# Nanobody variants against a shark cysteine proteinase inhibitor-like protein

A loop phenylalanine was the landmark of this site on leukocyte cysteine proteinase inhibitor 1-like, from sharks (Selachii), offering a broad nonpolar face to a nanobody. None of these binders was made or assayed, and all structures and outcomes were computed.

Target, possibly a single domain: MEPSQCVLGGFGTVQAVSEEIQDLAQKVKPQVESKLNCKLGIFHAISYRSQVVSGMNYTLKVVVGRGDDYIHMNVHQPLACSGDPAKLTGVQAGKKLFDDI

Starting nanobody: EVQLLESGGGEVQPGGSLRLSCAASGFTVSNYITSWYRQAPGKQREWVSTIYLGGIILYAESVKGRFTISRDNAKNTLYLQMSSLRAEDTAVYYCAKLGVPAPGEPVDGDRAYWGQGTLVTVKP

Predicted complex (target, then binder):
């Protein structure tokens, strides 16, 4: 068994959020608000993992409320040549800072 | 080796003030999400305040306006300035290194590191 080969096409390690990833999170924010049926005043991505597919899949940890209130969201970013926008593919509310993504 | 050492706890009268310190070693405080938590006897550990990467600061509603989290990067130390203390603030206070490293720091996931805690007692 070669664990490093299992990472090819799998999700990578947890990473710090870059300006590019924060922008992605903000573009997807309306889809999150629609799915949760609420407005989110606080919305800052604080960590993520990525997976190379035809495009990219992301799992993001996002602080969304006062105090210790987080969500995990799954986002698919199609290849740039497709012209398609990033799409929310899943969201889990009620998360804590320590919950693994 | 990551270490967090809280100090500054003690007994105080209601309305009083204390400043808690958390001396960090084995990592650079400004490159990680850092927090204060507290635990009163017989209760679950309760979040108090967090500094996120980029300097965003959040407080629990119960302490907002009375507590201030800060850090001194030259001393690699996290602080919690507490004022207008009340009996319900009595707890062991813990600092924590949380969250995701800045670029160039070792990556070990969302793993949290905790200090040993410092006791704050507000006399009834």
């Amino acid at each position: 068994m070669e664990p490093s080969q299992c990472v090819l096409g799998g999700f990578g390690t947890v990473q710090a959020v870059s300006e590019e990833i924060q922008d992605l999170a903000q573009k997807v924010k309306p889809q999150v608000e629609s799915k949760l049926n609420c407005k989110l005043g606080i919305f800052h991505a604080i960590s993520y993992r990525s997976q190379v597919v035809s495009g990219m899949n992301y799992t993001l940890k996002v602080v969304v409320g006062r105090g210790d209130d987080y969500i995990h969201m799954n986002v698919h970013q199609p290849l740039a040549c497709s012209g398609d926008p990033a799409k929310l593919t899943g969201v889990q509310a009620g998360k804590k800072l320590f919950d693994d993504i | 080796e990551v270490q967090l050492l809280e100090s500054g706890g003690g007994e105080v009268q209601p309305g009083g003030s204390l400043r808690l310190s958390c001396a960090a070693s084995g990592f650079t405080v400004s490159n990680y999400i850092t927090s204060w938590y507290r635990q009163a006897p017989g209760k679950q550990r309760e979040w108090v305040s967090t500094i996120y990467l980029g300097g965003i600061i959040l407080y629990a509603e119960s302490v907002k306006g009375r507590f201030t989290i800060s850090r001194d990067n030259a001393k690699n130390t996290l602080y919690l300035q507490m004022s207008s203390l009340r009996a319900e603030d009595t707890a062991v206070y813990y600092c924590a290194k949380l969250g995701v490293p800045a670029p160039g720091e070792p990556v070990d996931g969302d793993r949290a590191y905790w200090g040993q805690g410092t006791l704050v007692t507000v006399k009834p």

Numbering ran sequentially along each chain, with no antibody scheme. In the starting model, binder Tyr37, Leu98, Ala112 and Trp114 gathered around that landmark, target Phe98. CDR2 lay against target His44, Ile46, Val63 and Tyr70, while CDR3 reached target Val14 and Ala16.

## 1. p.Tyr52Met

In CDR2, p.Tyr52Met was predicted to be deleterious relative to the start. The tyrosine had rested on target Ile46, Val63 and Tyr70, hydrogen-bonding to the last, whereas the variant could not be placed reliably. A flexible thioether probably replaced neither ring nor hydroxyl.

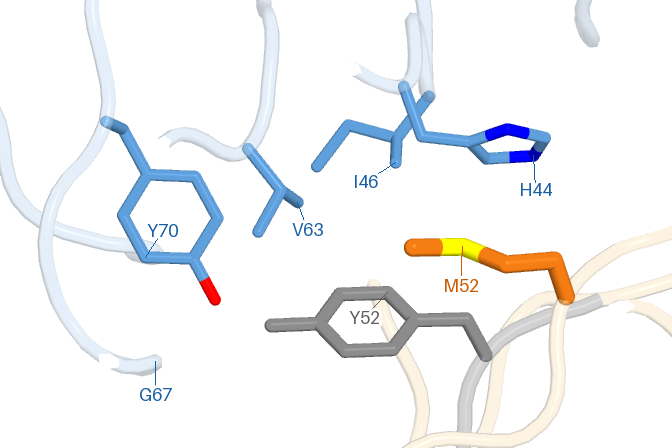
Binder p.Tyr52Met, old side chain gray and new orange, with target residues including Ile46, Val63 and Tyr70 in blue. Only one of the repeated predictions is pictured each time, with dashes for its possible hydrogen bonds; some don't hold up in repeat predictions, and the text doesn't count them.

## 2. p.Ile56Leu

Predicted affinity was higher with p.Ile56Leu in CDR2, and this variant became the running best. Both isomers touched target His44, but branching farther from the backbone may have fitted the imidazole better. Binder Asp110 also gained a hydrogen bond to the backbone of target Ile101.

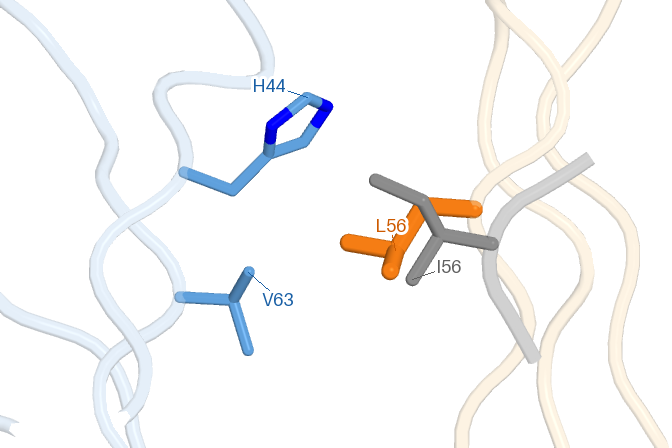
Binder p.Ile56Leu beside target His44 and Val63.

## 3. p.Asp110Ile

The CDR3 replacement p.Asp110Ile was predicted to be neutral and was not kept. Isoleucine gave up that hydrogen bond and a salt bridge to target Lys61, leaning instead on target Ile46, Ser47 and Lys61. Relief of repulsion from target Asp100, and a new bridge between binder Asp108 and target Arg49, may have compensated.

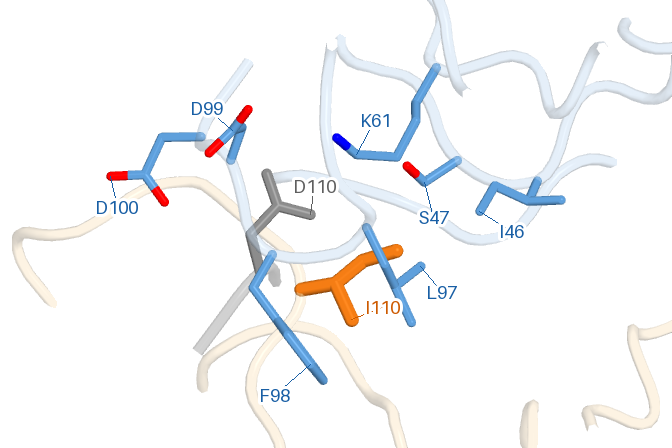
Binder p.Asp110Ile with target Ile46, Ser47, Lys61 and Asp100.

## 4. p.Val100Trp

With p.Val100Trp in CDR3, predicted affinity was lower than for the running best. The indole kept target Ser47 but exchanged Ala16 for Val14 and Lys61, and binder Asp110 lost its polar bonds. Since the previous variant had tolerated that loss, bulk seemed the likelier problem.

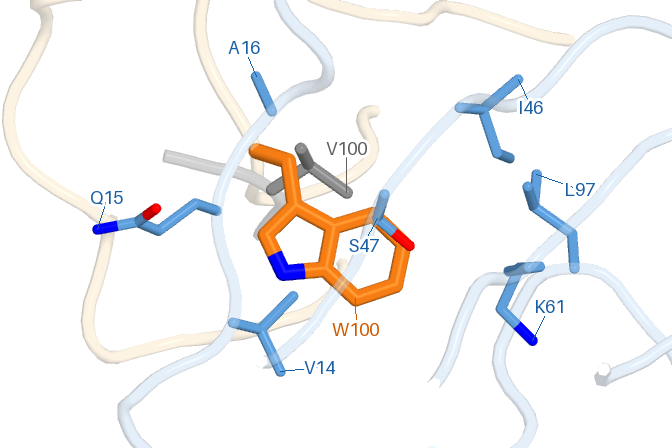
Binder p.Val100Trp among target Val14, Ala16, Ser47 and Lys61.

## 5. p.Asp110Glu

Lengthening the acid through p.Asp110Glu left predicted affinity about the same, so aspartate stayed. Glutamate reached target Val14 and still bonded to the Ile101 backbone, but lacked the Lys61 bridge and remained near the like charge of target Asp100.

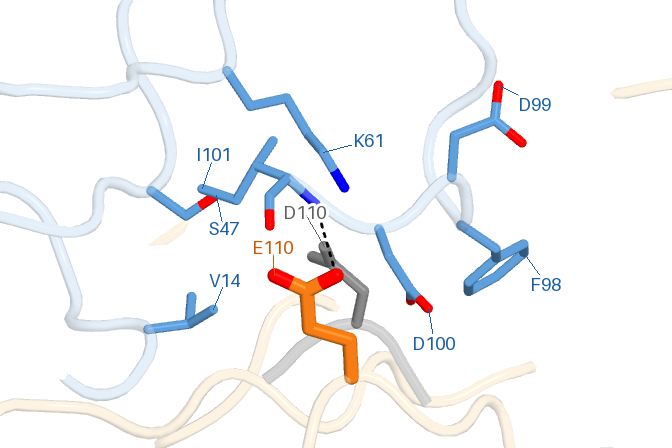
Binder p.Asp110Glu with target Val14, Lys61, Asp100 and Ile101.

## 6. p.Leu56Asn

Back in CDR2, p.Leu56Asn was predicted to be strongly deleterious. Leucine had covered target His44, while asparagine yielded no dependable binding geometry. Their shapes being similar, polarity was the probable cause.

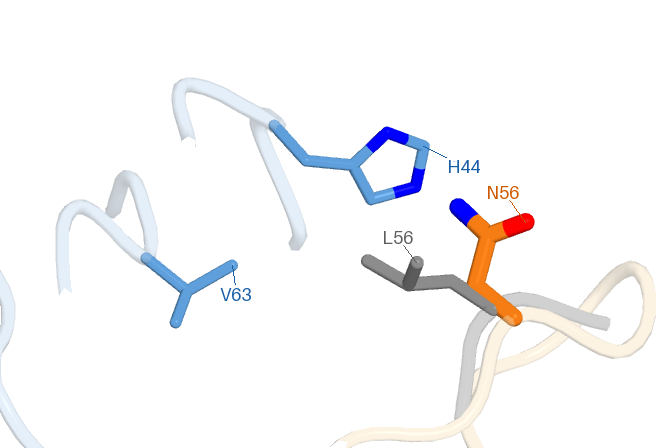
Binder p.Leu56Asn, laid onto the earlier design's pose, near target His44 and Val63.

## 7. p.Tyr52Trp

Predicted affinity was far lower with p.Tyr52Trp. Tyrosine's fit against target Ile46, Val63 and Tyr70 gave way to an uncertain placement. Aromaticity alone was apparently insufficient, suggesting that the phenol's size, its hydroxyl or both mattered.

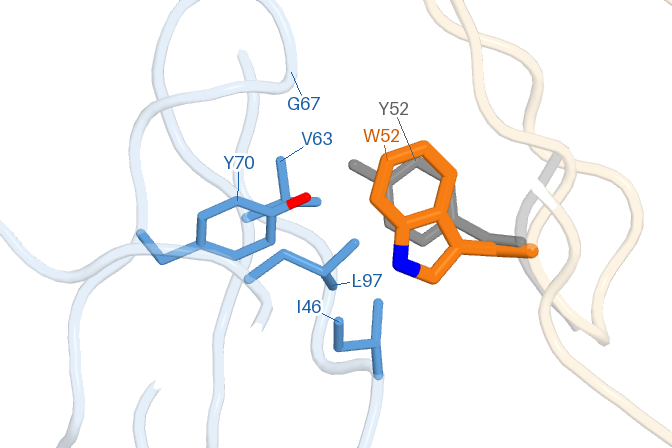
Binder p.Tyr52Trp with target Ile46, Val63 and Tyr70.

## 8. p.Leu98Ala

In CDR3, p.Leu98Ala was predicted to be beneficial and joined Leu56 in the running best. Leucine had by then contacted only target Phe98; alanine met Leu97 too, as did binder Ile33. The smaller side chain perhaps let this target loop settle closer, although binder Asp110 lost its salt bridge and hydrogen bond.

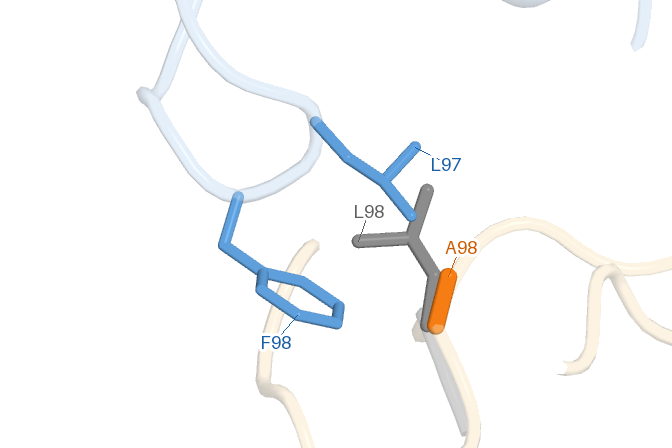
Binder p.Leu98Ala beside target Leu97 and Phe98.

## 9. p.Leu56Thr

The p.Leu56Thr variant had far lower predicted affinity. Threonine only grazed target His44, presumably being too short and polar to cover it as leucine had. Binder Tyr37 also lost a hydrogen bond to target Asp68.

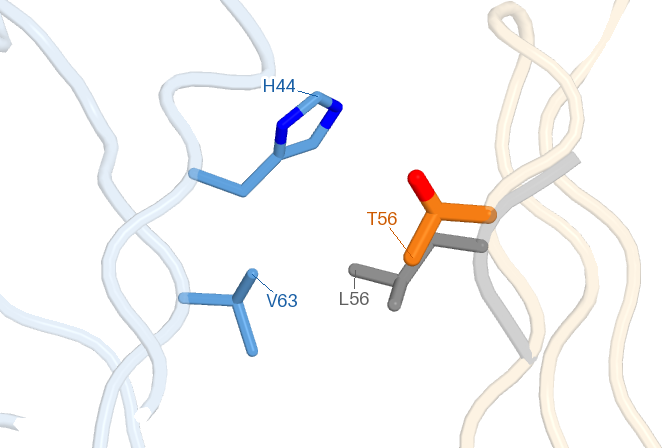
Binder p.Leu56Thr near target His44 and Val63.

## 10. p.Pro103Ala

Farther along CDR3, p.Pro103Ala was predicted to be neutral, and proline was retained. Its ring had sat on target Ala16, which alanine scarcely reached, so this contact seemed to contribute little. The bond from binder Tyr37 to target Asp68 disappeared here too, arguing against a major role for it.

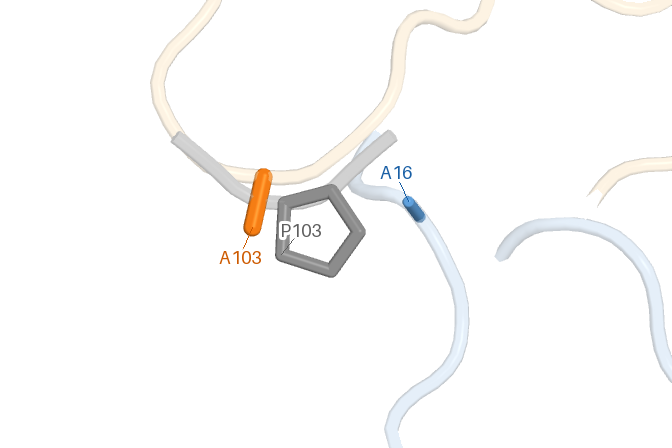
Binder p.Pro103Ala beside target Ala16.

## 11. p.Asp110Tyr

Predicted affinity hardly moved with p.Asp110Tyr, which was not carried forward. Aspartate had touched target Val14 and lain near Asp100; tyrosine added target Lys61, Phe98 and Asp99, plus a hydrogen bond to Ser47. These richer contacts did not explain the flat result.

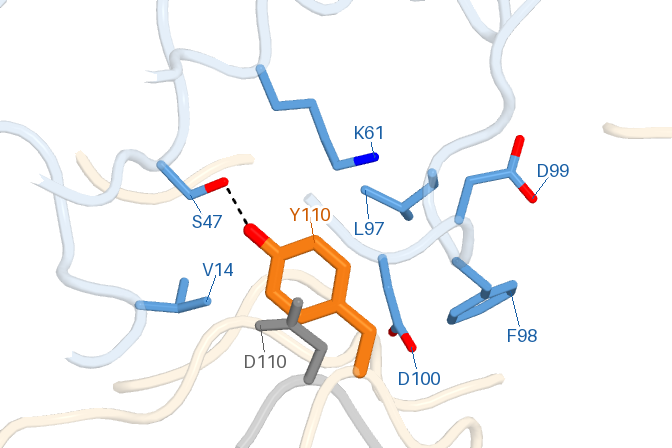
Binder p.Asp110Tyr among target Val14, Ser47, Lys61, Phe98 and Asp99.

## 12. p.Leu58Val

The CDR2 replacement p.Leu58Val was predicted to be strongly deleterious. Leucine had reached target Ile42, whereas valine met only Gly67. Losing that hydrophobic fit plausibly outweighed a new hydrogen bond from binder Tyr52 to the backbone of target Gly67.

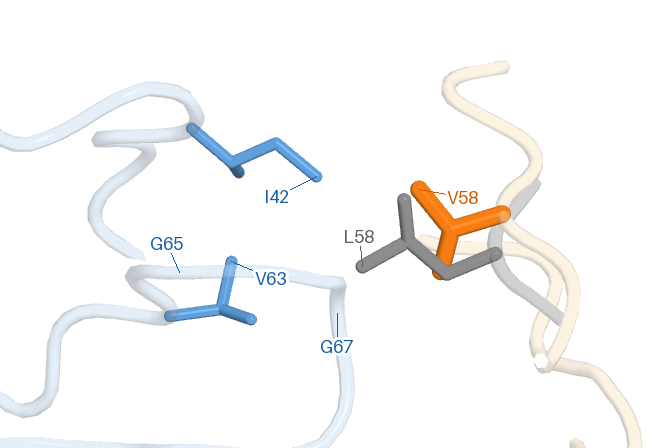
Binder p.Leu58Val with target Ile42 and Gly67.

## 13. p.Ile33Met

In CDR1, p.Ile33Met gave lower predicted affinity. Methionine kept isoleucine's partners, target Ile46 and Leu97, and binder Asp110 regained its bridge to target Lys61. The contacts offered no clear explanation, though ordering a more flexible chain may have carried a cost.

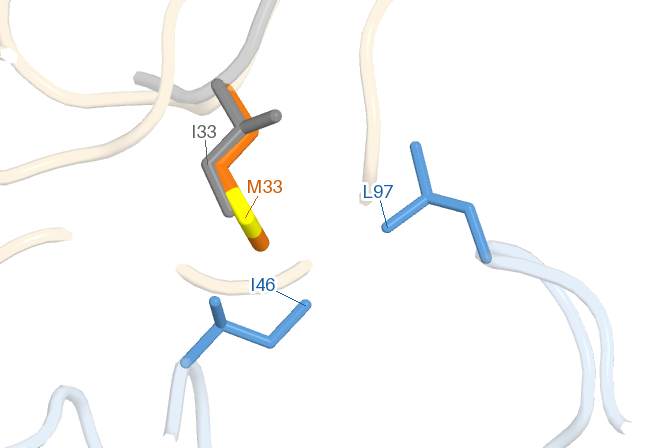
Binder p.Ile33Met beside target Ile46 and Leu97.

## 14. p.Leu56Asn

Repeated with binder Ala98 in place, p.Leu56Asn was again predicted to be strongly deleterious. Leucine's contact with target His44 had no convincingly modelled counterpart, consistent with a need for nonpolar surface in either background.

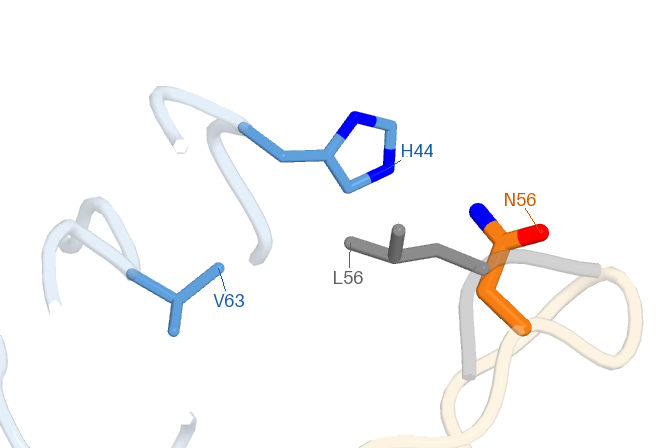
Binder p.Leu56Asn with target His44 and Val63.

## 15. p.Gly99Pro

With p.Gly99Pro in CDR3, predicted affinity was higher, and the replacement entered the running best. Glycine had made no consistent target contact. Proline lay against target Phe98, and binder Pro101 picked up target Val14 and Gln15, although binder Ile33 left target Leu97. The ring may have both supplied nonpolar surface and stiffened the loop.

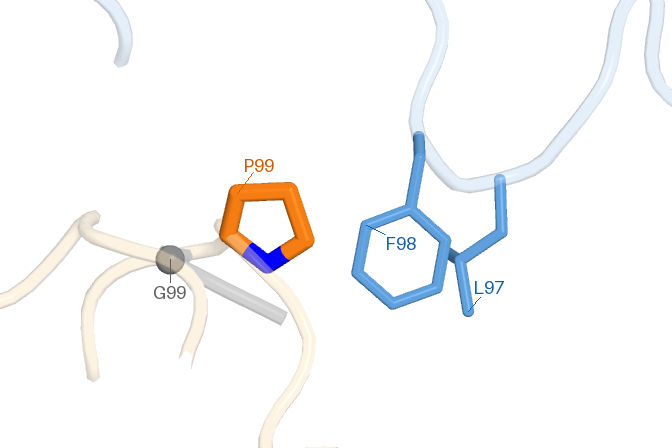
Binder p.Gly99Pro near target Leu97 and Phe98.

## 16. p.Leu58Phe

Enlarging a CDR2 side chain through p.Leu58Phe was predicted to be deleterious. Phenylalanine retained target Ile42 and Gly67 and added Val63 and Arg66, but binder Tyr52 lost its packing against target Val63 and Tyr70. The ring probably crowded that tyrosine, so leucine seemed to sit between too short and too bulky.

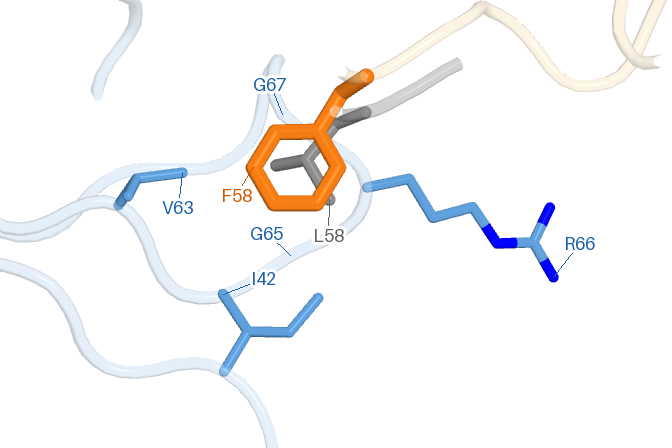
Binder p.Leu58Phe among target Ile42, Val63, Arg66 and Gly67.

## The resulting design and its interface

The best design overall combined p.Ile56Leu, p.Leu98Ala and p.Gly99Pro. Its predicted affinity was far higher than that of the start, with moderate confidence in the modelled interface.

Final nanobody: EVQLLESGGGEVQPGGSLRLSCAASGFTVSNYITSWYRQAPGKQREWVSTIYLGGLILYAESVKGRFTISRDNAKNTLYLQMSSLRAEDTAVYYCAKAPVPAPGEPVDGDRAYWGQGTLVTVKP

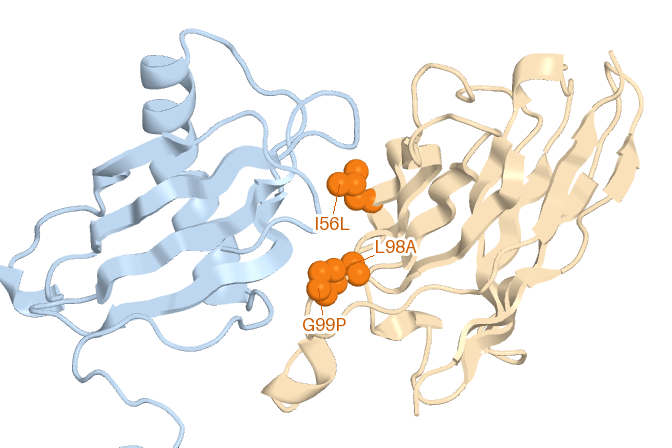
The whole final complex, target pale blue and binder pale orange, with side chains that differ from the start as orange spheres.

The predictions favored closely fitted, largely nonpolar surfaces. In CDR2, that meant Tyr52 against target Ile46, Val63 and Tyr70, Leu56 over target His44, and Leu58 reaching target Ile42, supported by CDR1 Ile33 on target Ile46. Around target Leu97 and Phe98, they favored a small Ala98 and a rigid Pro99 in the binder, alongside Tyr37, Ala112 and Trp114, which were never varied.

Binder position 110 accepted acidic, aliphatic and aromatic side chains without gain, and position 103 tolerated alanine. The binder changes to avoid, by these predictions, were methionine or tryptophan at 52, small polar residues at 56, valine or phenylalanine at 58, methionine at 33 and tryptophan at 100. Matching side-chain size and shape to this target appeared to matter more than adding contacts.